Scientist: The target is a bacterial DUF4180 domain-containing protein: MHEHTVVRMGSVRVLACADSGAVLVHEQDARELIAAAWEVQASWLAIPVERLAPTFFDLRSGLAGALLQKFVNYRLHVAVIGDLSAHTRGSKALAEFVAESNAGGNVWFVSSRAALQARLTETAIER

The starting design is an 82-residue minibinder: SDKLEKLIKTVVRQIKVILKRLENNKEKREEFEKKFEEFMEKLKDAVDGIIKGKKFKDEEEFFKHIDKLFDEFMFGLLQLIQ

Computed backbone of the complex, before any changes:
């Protein structure tokens, strides 16, 4: 039984991770998701905030940088799904990182899967 | 160990995807074989190092080294499927 679902959003295939399941605590935890995404030819991973260790949101830990870069190096885009307001209110660095990421094309922080789908659909239409 | 076994299984899954994409390109499959041989030599060296207790201070350092070797190998393979 898969803990992931494959969803088409606009022109891309997304591996959407379940809200519950193993928490990504170390950089190496990315490998299972990379393999799963590649097997189904997904180019995006949608990862609920509940699947990320608290250390991910402490930029001094290096986990966010290491984990997200590993996905990008394996030619995957990443959407972090959920409400980050509790974390960004407590960290200007994290808020800036989120804003910078959202301005780019590889890593997005969005409130919901619906928001991700809307943004990916808009991108496909404007092509 | 359990960590190493899990790492190997996930890399094999990725390798299978890459080999499928190269199935109709003999030249790139030959490049894959050369890169795989180089990777296996580095892996054998690392395994020898941990067994003899000389190269790594603990199991965590060894695993991080192995993980890095897999990244280097996989990034080389990704160049083949551009």
């Amino acid at each position: 039984m898969h803990e992931h679902t494959v969803v088409r959003m606009g022109s891309v295939r997304v591996l959407a991770c379940a809200d519950s399941g193993a928490v990504l605590v170390h950089e190496q935890d990315a490998r299972e998701l990379i393999a799963a995404a590649w097997e189904v030819q997904a180019s995006w991973l949608a990862i609920p905030v509940e699947r990320l260790a608290p250390t991910f949101f402490d930029l001094r830990s290096g986990l966010a940088g290491a984990l997200l870069q590993k996905f990008v190096n394996y030619r995957l885009h990443v959407a972090v799904i959920g409400d980050l307001s509790a974390h960004t209110r407590g960290s200007k660095a994290l808020a800036e990182f989120v804003a910078e990421s959202n301005a780019g094309g590889n890593v997005w922080f969005v409130s919901s899967r619906a928001a991700l789908q809307a943004r990916l659909t808009e991108t496909a239409i404007e092509r | 160990s359990d960590k190493l076994e899990k790492l190997i299984k996930t890399v094999v899954r990725q390798i299978k995807v890459i080999l499928k994409r190269l199935e109709n390109n003999k030249e790139k499959r030959e490049e894959f074989e050369k890169k795989f041989e180089e990777f296996m030599e580095k892996l054998k060296d690392a395994v020898d190092g941990i067994i003899k207790g000389k190269k790594f201070k603990d199991e965590e350092e060894f695993f991080k080294h192995i993980d890095k070797l897999f990244d280097e190998f996989m990034f080389g393979l990704l160049q083949l499927i551009q």

How does it sit on the target?

Colleague: All structures here are computed, and every statement about binding is inferred from them, with nothing measured. The binder's first and third helices lie against a mostly helical surface. The first meets target R31, E32, A35, W38 and E39. The third runs from target Q28 and R31 past K70, N73 and Y74 to W38 and R75.

Scientist: What happens with Q14W and D71V in the binder?

Colleague: Q14 rests against target A35. D71, though near the target's acidic E27, forms salt bridges with its R31 and K70 and a hydrogen bond with its Y74. Predicted binding is far weaker, and the variant cannot be placed reliably. Losing the acid or adding a bulky ring could each be responsible.

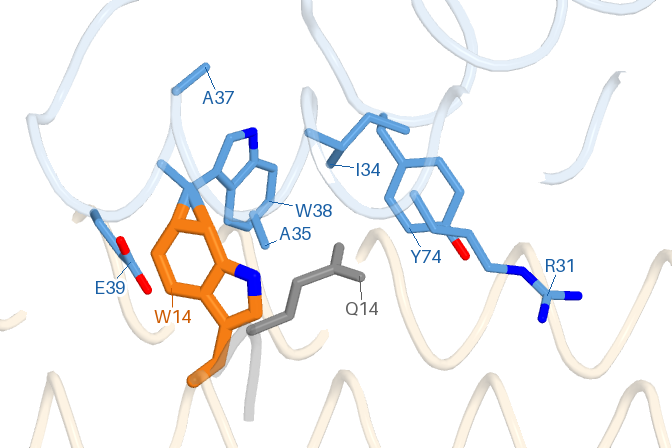
Q14W near target A35 and W38, with the old side chain gray, the new one orange and target residues blue. Dashes in these pictures mark polar contacts in a single prediction; the text follows the consensus of the predictions, so the two can differ.

Scientist: And Q14E with D71F?

Colleague: These replace the same glutamine beside target A35 and the same bridging aspartate. This is expected to be a much weaker binder, again without a dependable placement. Both variants remove D71's charge, which suggests it matters, but neither isolates it.

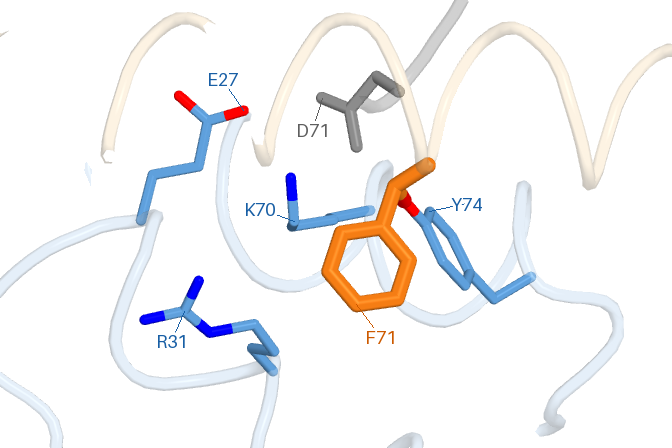
D71F amid target E27, R31, K70 and Y74.

Scientist: What about R21Y?

Colleague: R21 only grazes target W38. Predicted binding is about the same, so the starting design remains the running best. The tyrosine finds no lasting partner, probably explaining the small effect, although binder T10 gains a hydrogen bond to target E32.

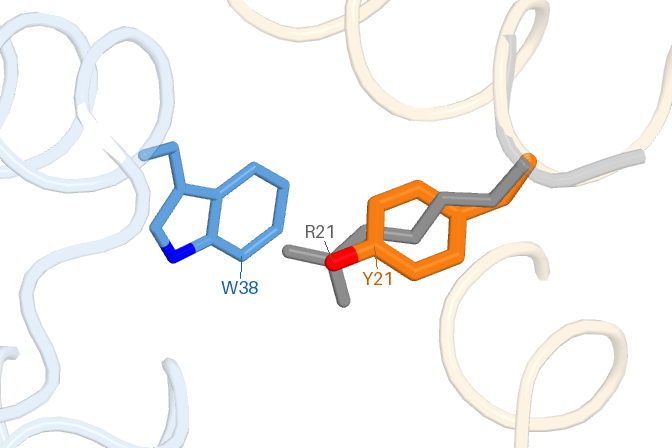
R21Y beside target W38.

Scientist: Suppose R21I comes with D67W?

Colleague: R21 has that glancing contact, while D67 touches target Q28 and pairs with the charges of target R31 and K70. Predicted binding is much weaker. I21 makes no steady contact. W67 lies against target Q28 and R31 without the salt bridges, and binder R13 loses its bridge to target E32. Lost charge pairing is a plausible cause, though the substitutions are not separated.

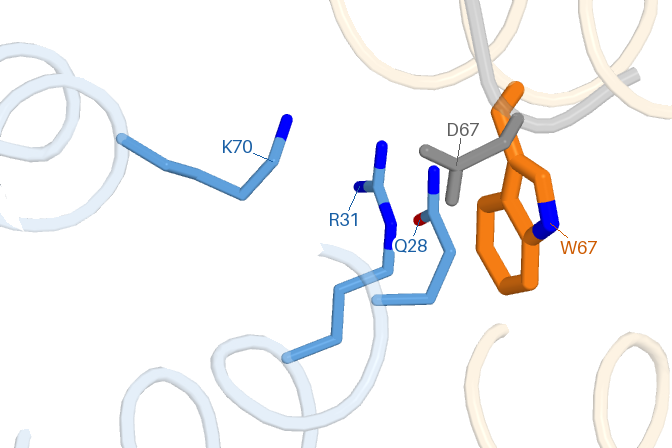
D67W with target Q28, R31 and K70.

Scientist: How do T10V and Q82N fare?

Colleague: T10 lightly brushes target R31, E32 and A35, and the terminal Q82 just reaches target R75. Predicted binding is stronger, and this variant becomes the running best. V10 settles against target R31, and N82 hydrogen-bonds to target R75, although binder L78 no longer packs against that arginine. Valine may suit the hydrocarbon stretch of R31, and the shorter amide may be better positioned, but neither can take sole credit.

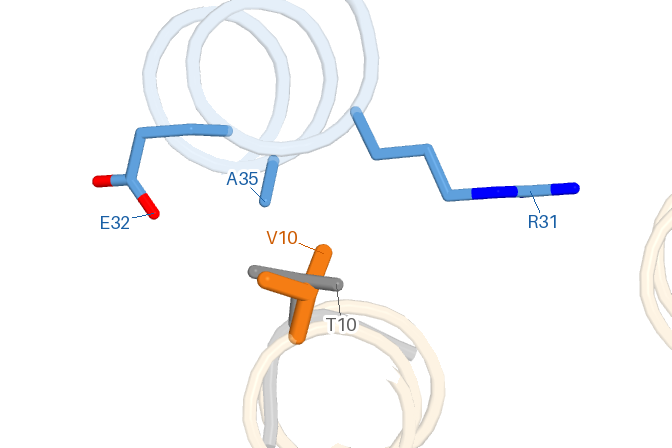
T10V near target R31, E32 and A35.

Scientist: With those carried forward, what does V17L do?

Colleague: V17 sits against target W38 and E39. The variant is expected to be a far weaker binder. Leucine touches the same pair, but binder L7 loses contact with target R31, and binder R13 with target A35. Binder D67 gains contact with target Q28 and K70 while nearing the like charge of target E27. The larger side chain may shift how the helices sit.

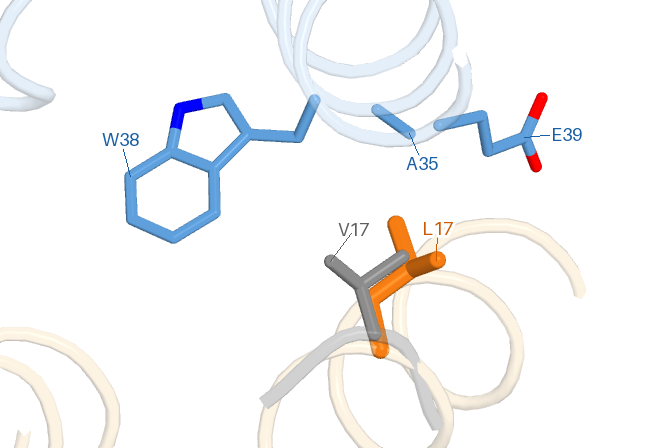
V17L near target A35, W38 and E39.

Scientist: And E60D?

Colleague: E60, in the third helix, has no consistent contact with the target. Predicted binding is essentially unchanged, and the substitution is not kept. Aspartate makes no steady contact either, so shortening this acid probably matters little.

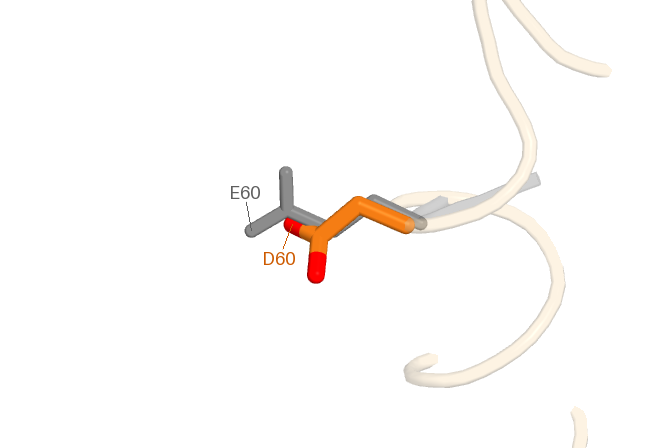
E60D, with no target residue close enough to draw.

Scientist: What comes of M74F?

Colleague: Binder M74 leans on target Y74. This variant is expected to be a stronger binder and becomes the running best. The phenylalanine reaches both target Y74 and W38. Binder Q14 trades contact with target Y74 for W38 and R31, hydrogen-bonding to the latter, while binder L7 and R21 lose some packing. A broad, rigid ring probably fits between the target's aromatic residues better than flexible methionine.

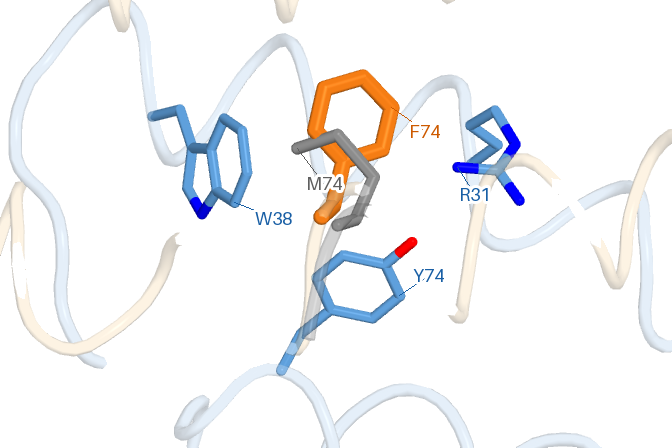
M74F with target R31, W38 and Y74.

Scientist: How does V17L behave with binder F74 in place?

Colleague: V17 still contacts target W38 and E39. Predicted binding is weaker than for the running best. L17 touches target A35 and E39 but leaves W38, and binder L78 also loses that tryptophan. Leucine is hydrophobic too, so the difficulty seems to be size or shape.

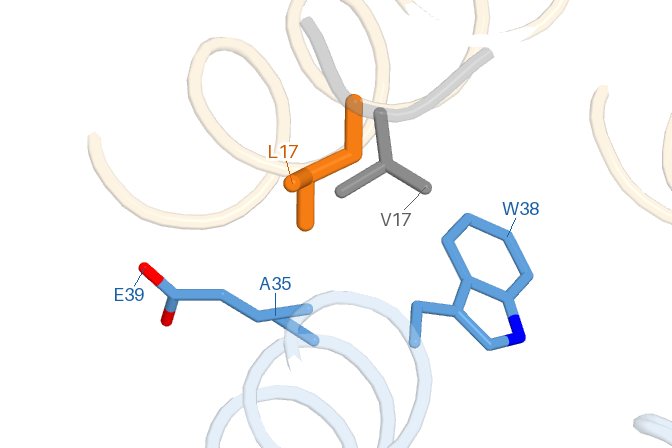
V17L alongside target A35, W38 and E39.

Scientist: What if V17L is paired with F70Q?

Colleague: V17 has those same partners, and binder F70 now only skims target R31 and Y74. Predicted binding is far weaker. L17 retains target W38 and E39, and Q70 lies against target R31, which binder Q14 loses. Binder K6 replaces R13 in bridging to target E32, and binder D67 nears target E27. Together the substitutions appear to disturb the polar network.

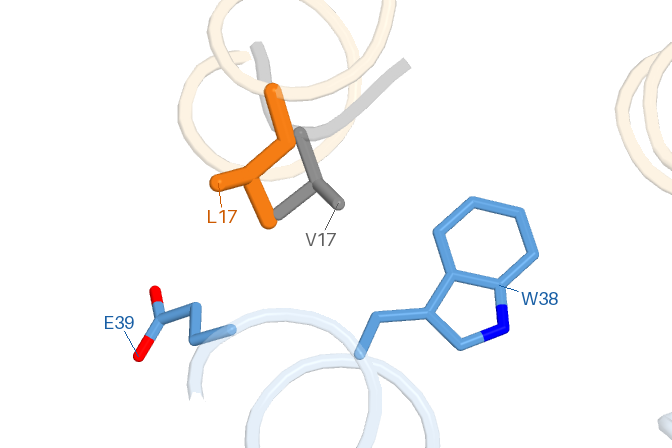
V17L next to target W38 and E39.

Scientist: And Q14E with F70Q?

Colleague: Q14 hydrogen-bonds to target R31 and nestles against its A35 and W38, while binder F70 makes only light contact. The pair is expected to give a much weaker binder. E14 forms a salt bridge with target R31, which Q70 also touches, but binder R13 loses its bridge to target E32, and binder F63 leaves target Q28. The new charge pair apparently cannot offset the wider rearrangement.

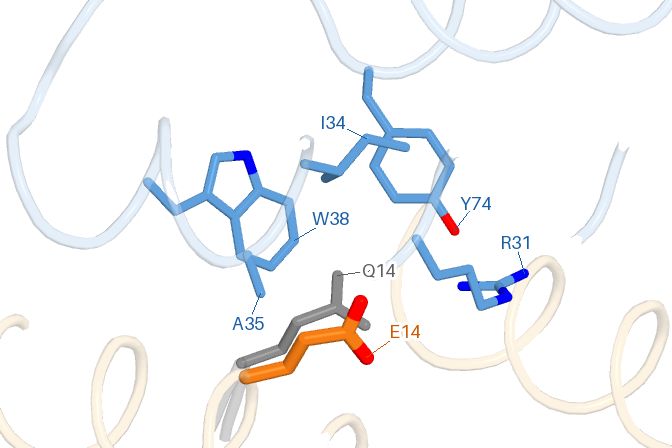
Q14E among target R31, I34, A35, W38 and Y74.

Scientist: What about Q14E with V17L?

Colleague: Both original residues touch target W38, with Q14 also holding target R31 and A35, and V17 meeting target E39. Predicted binding is much weaker. E14 keeps only target A35 and L17 only target E39, and binder R21 loses its hydrogen bond to the backbone of target W38. The first helix seems to lose its hold around the tryptophan.

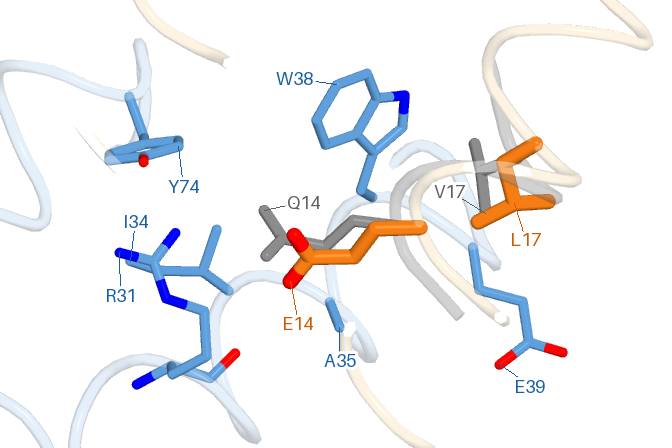
Q14E and V17L near target R31, A35, W38 and E39.

Scientist: How does K3R with F70Q turn out?

Colleague: K3 has no regular target partner, and F70 brushes target R31 and Y74. This is expected to be a weaker binder. R3 scarcely reaches target Q28, and Q70 rests against target R31. Binder Q14 loses that arginine and binder F63 loses target Q28, which may account for the decline.

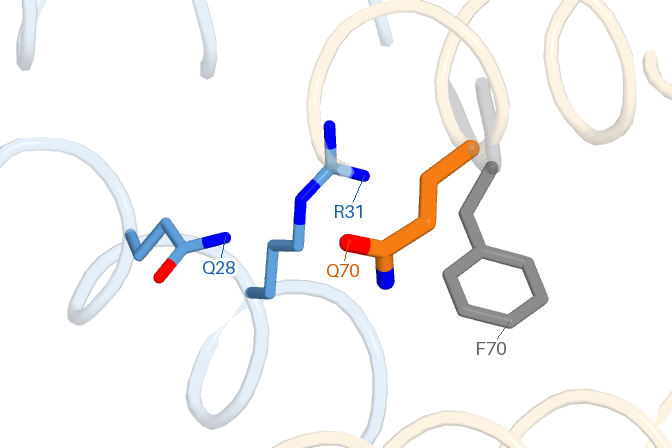
F70Q with target Q28 and R31.

Scientist: And F70Q alone?

Colleague: It removes just the ring that grazes target R31 and Y74. Predicted binding is again weaker, so the decline does not require K3R. Q70 meets target R31, binder Q14 and F63 lose the same contacts, and binder D67 approaches target E27. The phenylalanine may help position its neighbours despite touching the target so little.

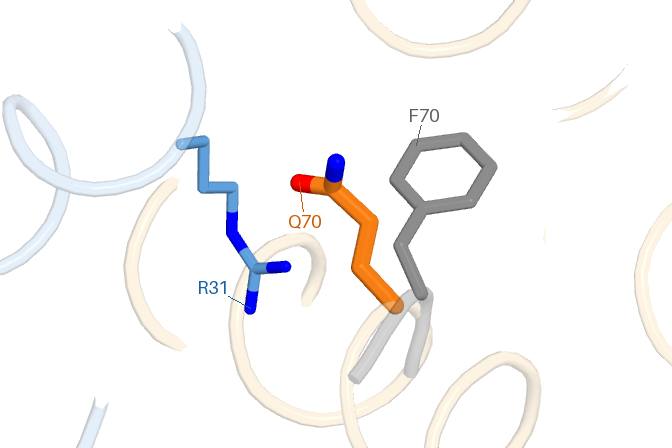
F70Q beside target R31.

Scientist: What does Q14E do alone?

Colleague: The glutamine hydrogen-bonds to target R31 and touches its A35 and W38. With glutamate, predicted binding is weaker. E14 keeps those neighbours and forms a salt bridge with the arginine, but binder F63 loses target Q28 and binder D67 nears target E27. With binder D67 and D71 already pairing with that arginine, another acid may not repay the cost of shedding its water.

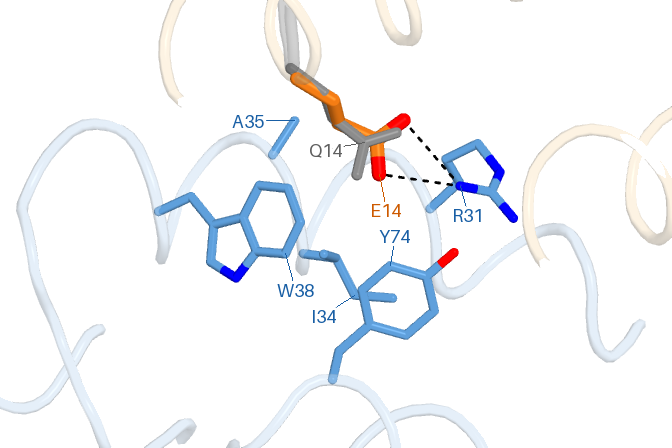
Q14E near target R31, A35 and W38.

Scientist: What about E60D on this running best?

Colleague: E60 still lacks a steady target contact. Predicted binding stays about level, and glutamate is retained. D60 also finds no partner, consistent with a position outside the interface.

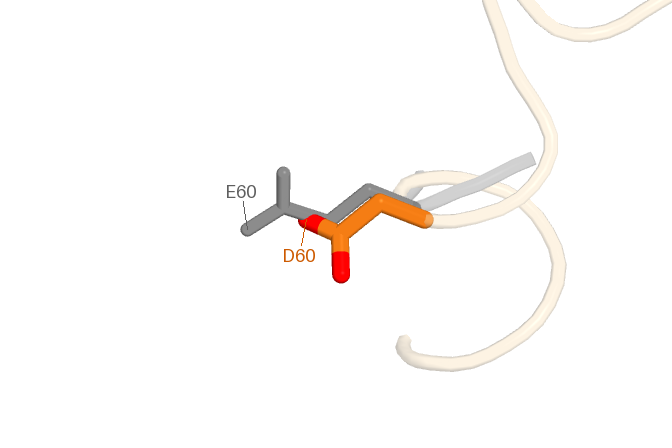
E60D, with no target residue within drawing range.

Scientist: And R13Q?

Colleague: R13 forms salt bridges with target E32 and E39 and lies over target A35. The variant is expected to be a weaker binder. Q13 keeps the alanine contact and hydrogen-bonds to target E39, but a neutral amide probably cannot replace a positive charge between two acids.

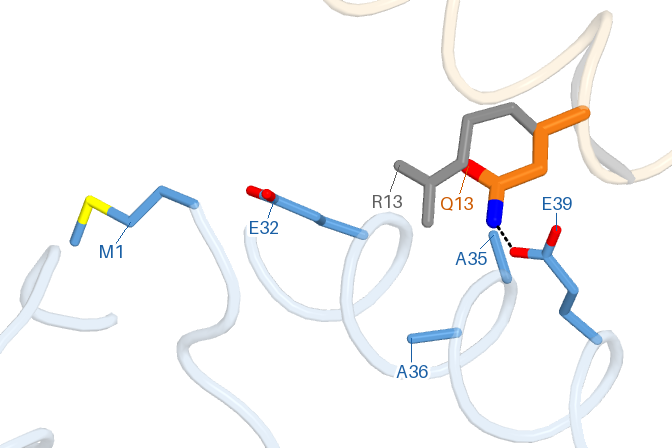
R13Q near target E32, A35 and E39.

Scientist: What happens with D71F and F74V?

Colleague: D71 bridges target R31 and K70 and hydrogen-bonds to target Y74, while binder F74 contacts target W38 and Y74. Predicted binding is far weaker, with no trustworthy arrangement from which to read new contacts. Losing charge pairing and aromatic packing together is a likely cause, though their shares are unknown.

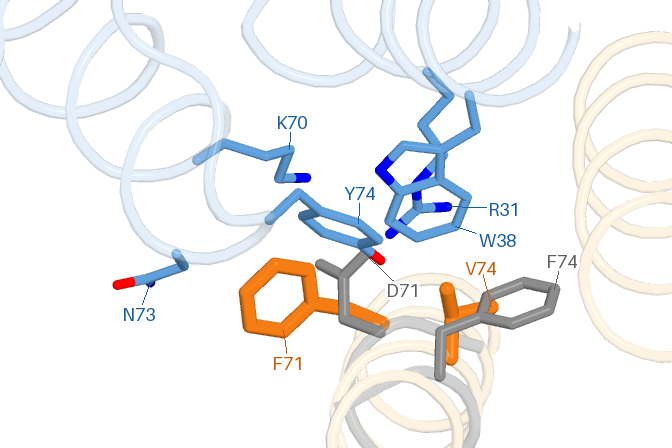
D71F and F74V with target R31, W38, K70, N73 and Y74.

Scientist: Which design is best overall?

Colleague: The one carrying T10V, M74F and Q82N. Its predicted binding is far stronger than the starting design's, and its interface is modelled with confidence. Its sequence is: SDKLEKLIKVVVRQIKVILKRLENNKEKREEFEKKFEEFMEKLKDAVDGIIKGKKFKDEEEFFKHIDKLFDEFFFGLLQLIN

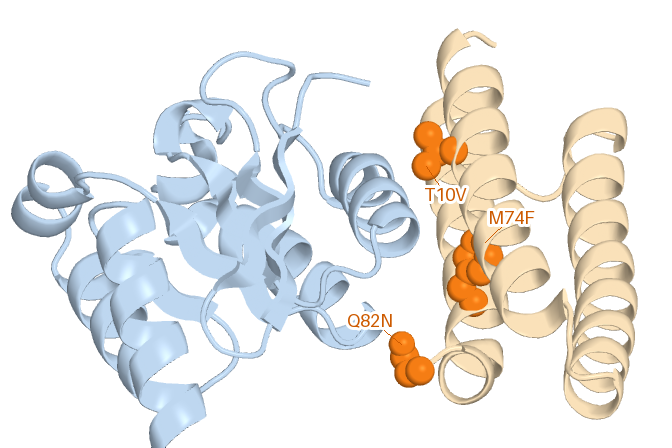
The final complex, with the target pale blue, the binder pale orange and the T10V, M74F and Q82N side chains as orange spheres.

Scientist: So what does this target want from a binder?

Colleague: The predictions favor hydrophobic coverage of target W38 and Y74, with phenylalanine at binder position 74 and compact valine at 17, supported by binder I18, F75, L78 and I81. They also favor matched charges: arginine at 13 for target E32 and E39, and probably aspartates at 67 and 71 for target R31 and K70, though those acids are only replaced alongside other substitutions. Binder position 14 does best with neutral glutamine and 70 with phenylalanine, while V10 and N82 are favored as a pair.

The predictions argue against leucine at 17, glutamate at 14, glutamine at 13 or 70, and variants that swap the bridging aspartates for hydrophobic residues. A new contact, even a salt bridge, can come with weaker predicted binding when the surrounding interface gives way.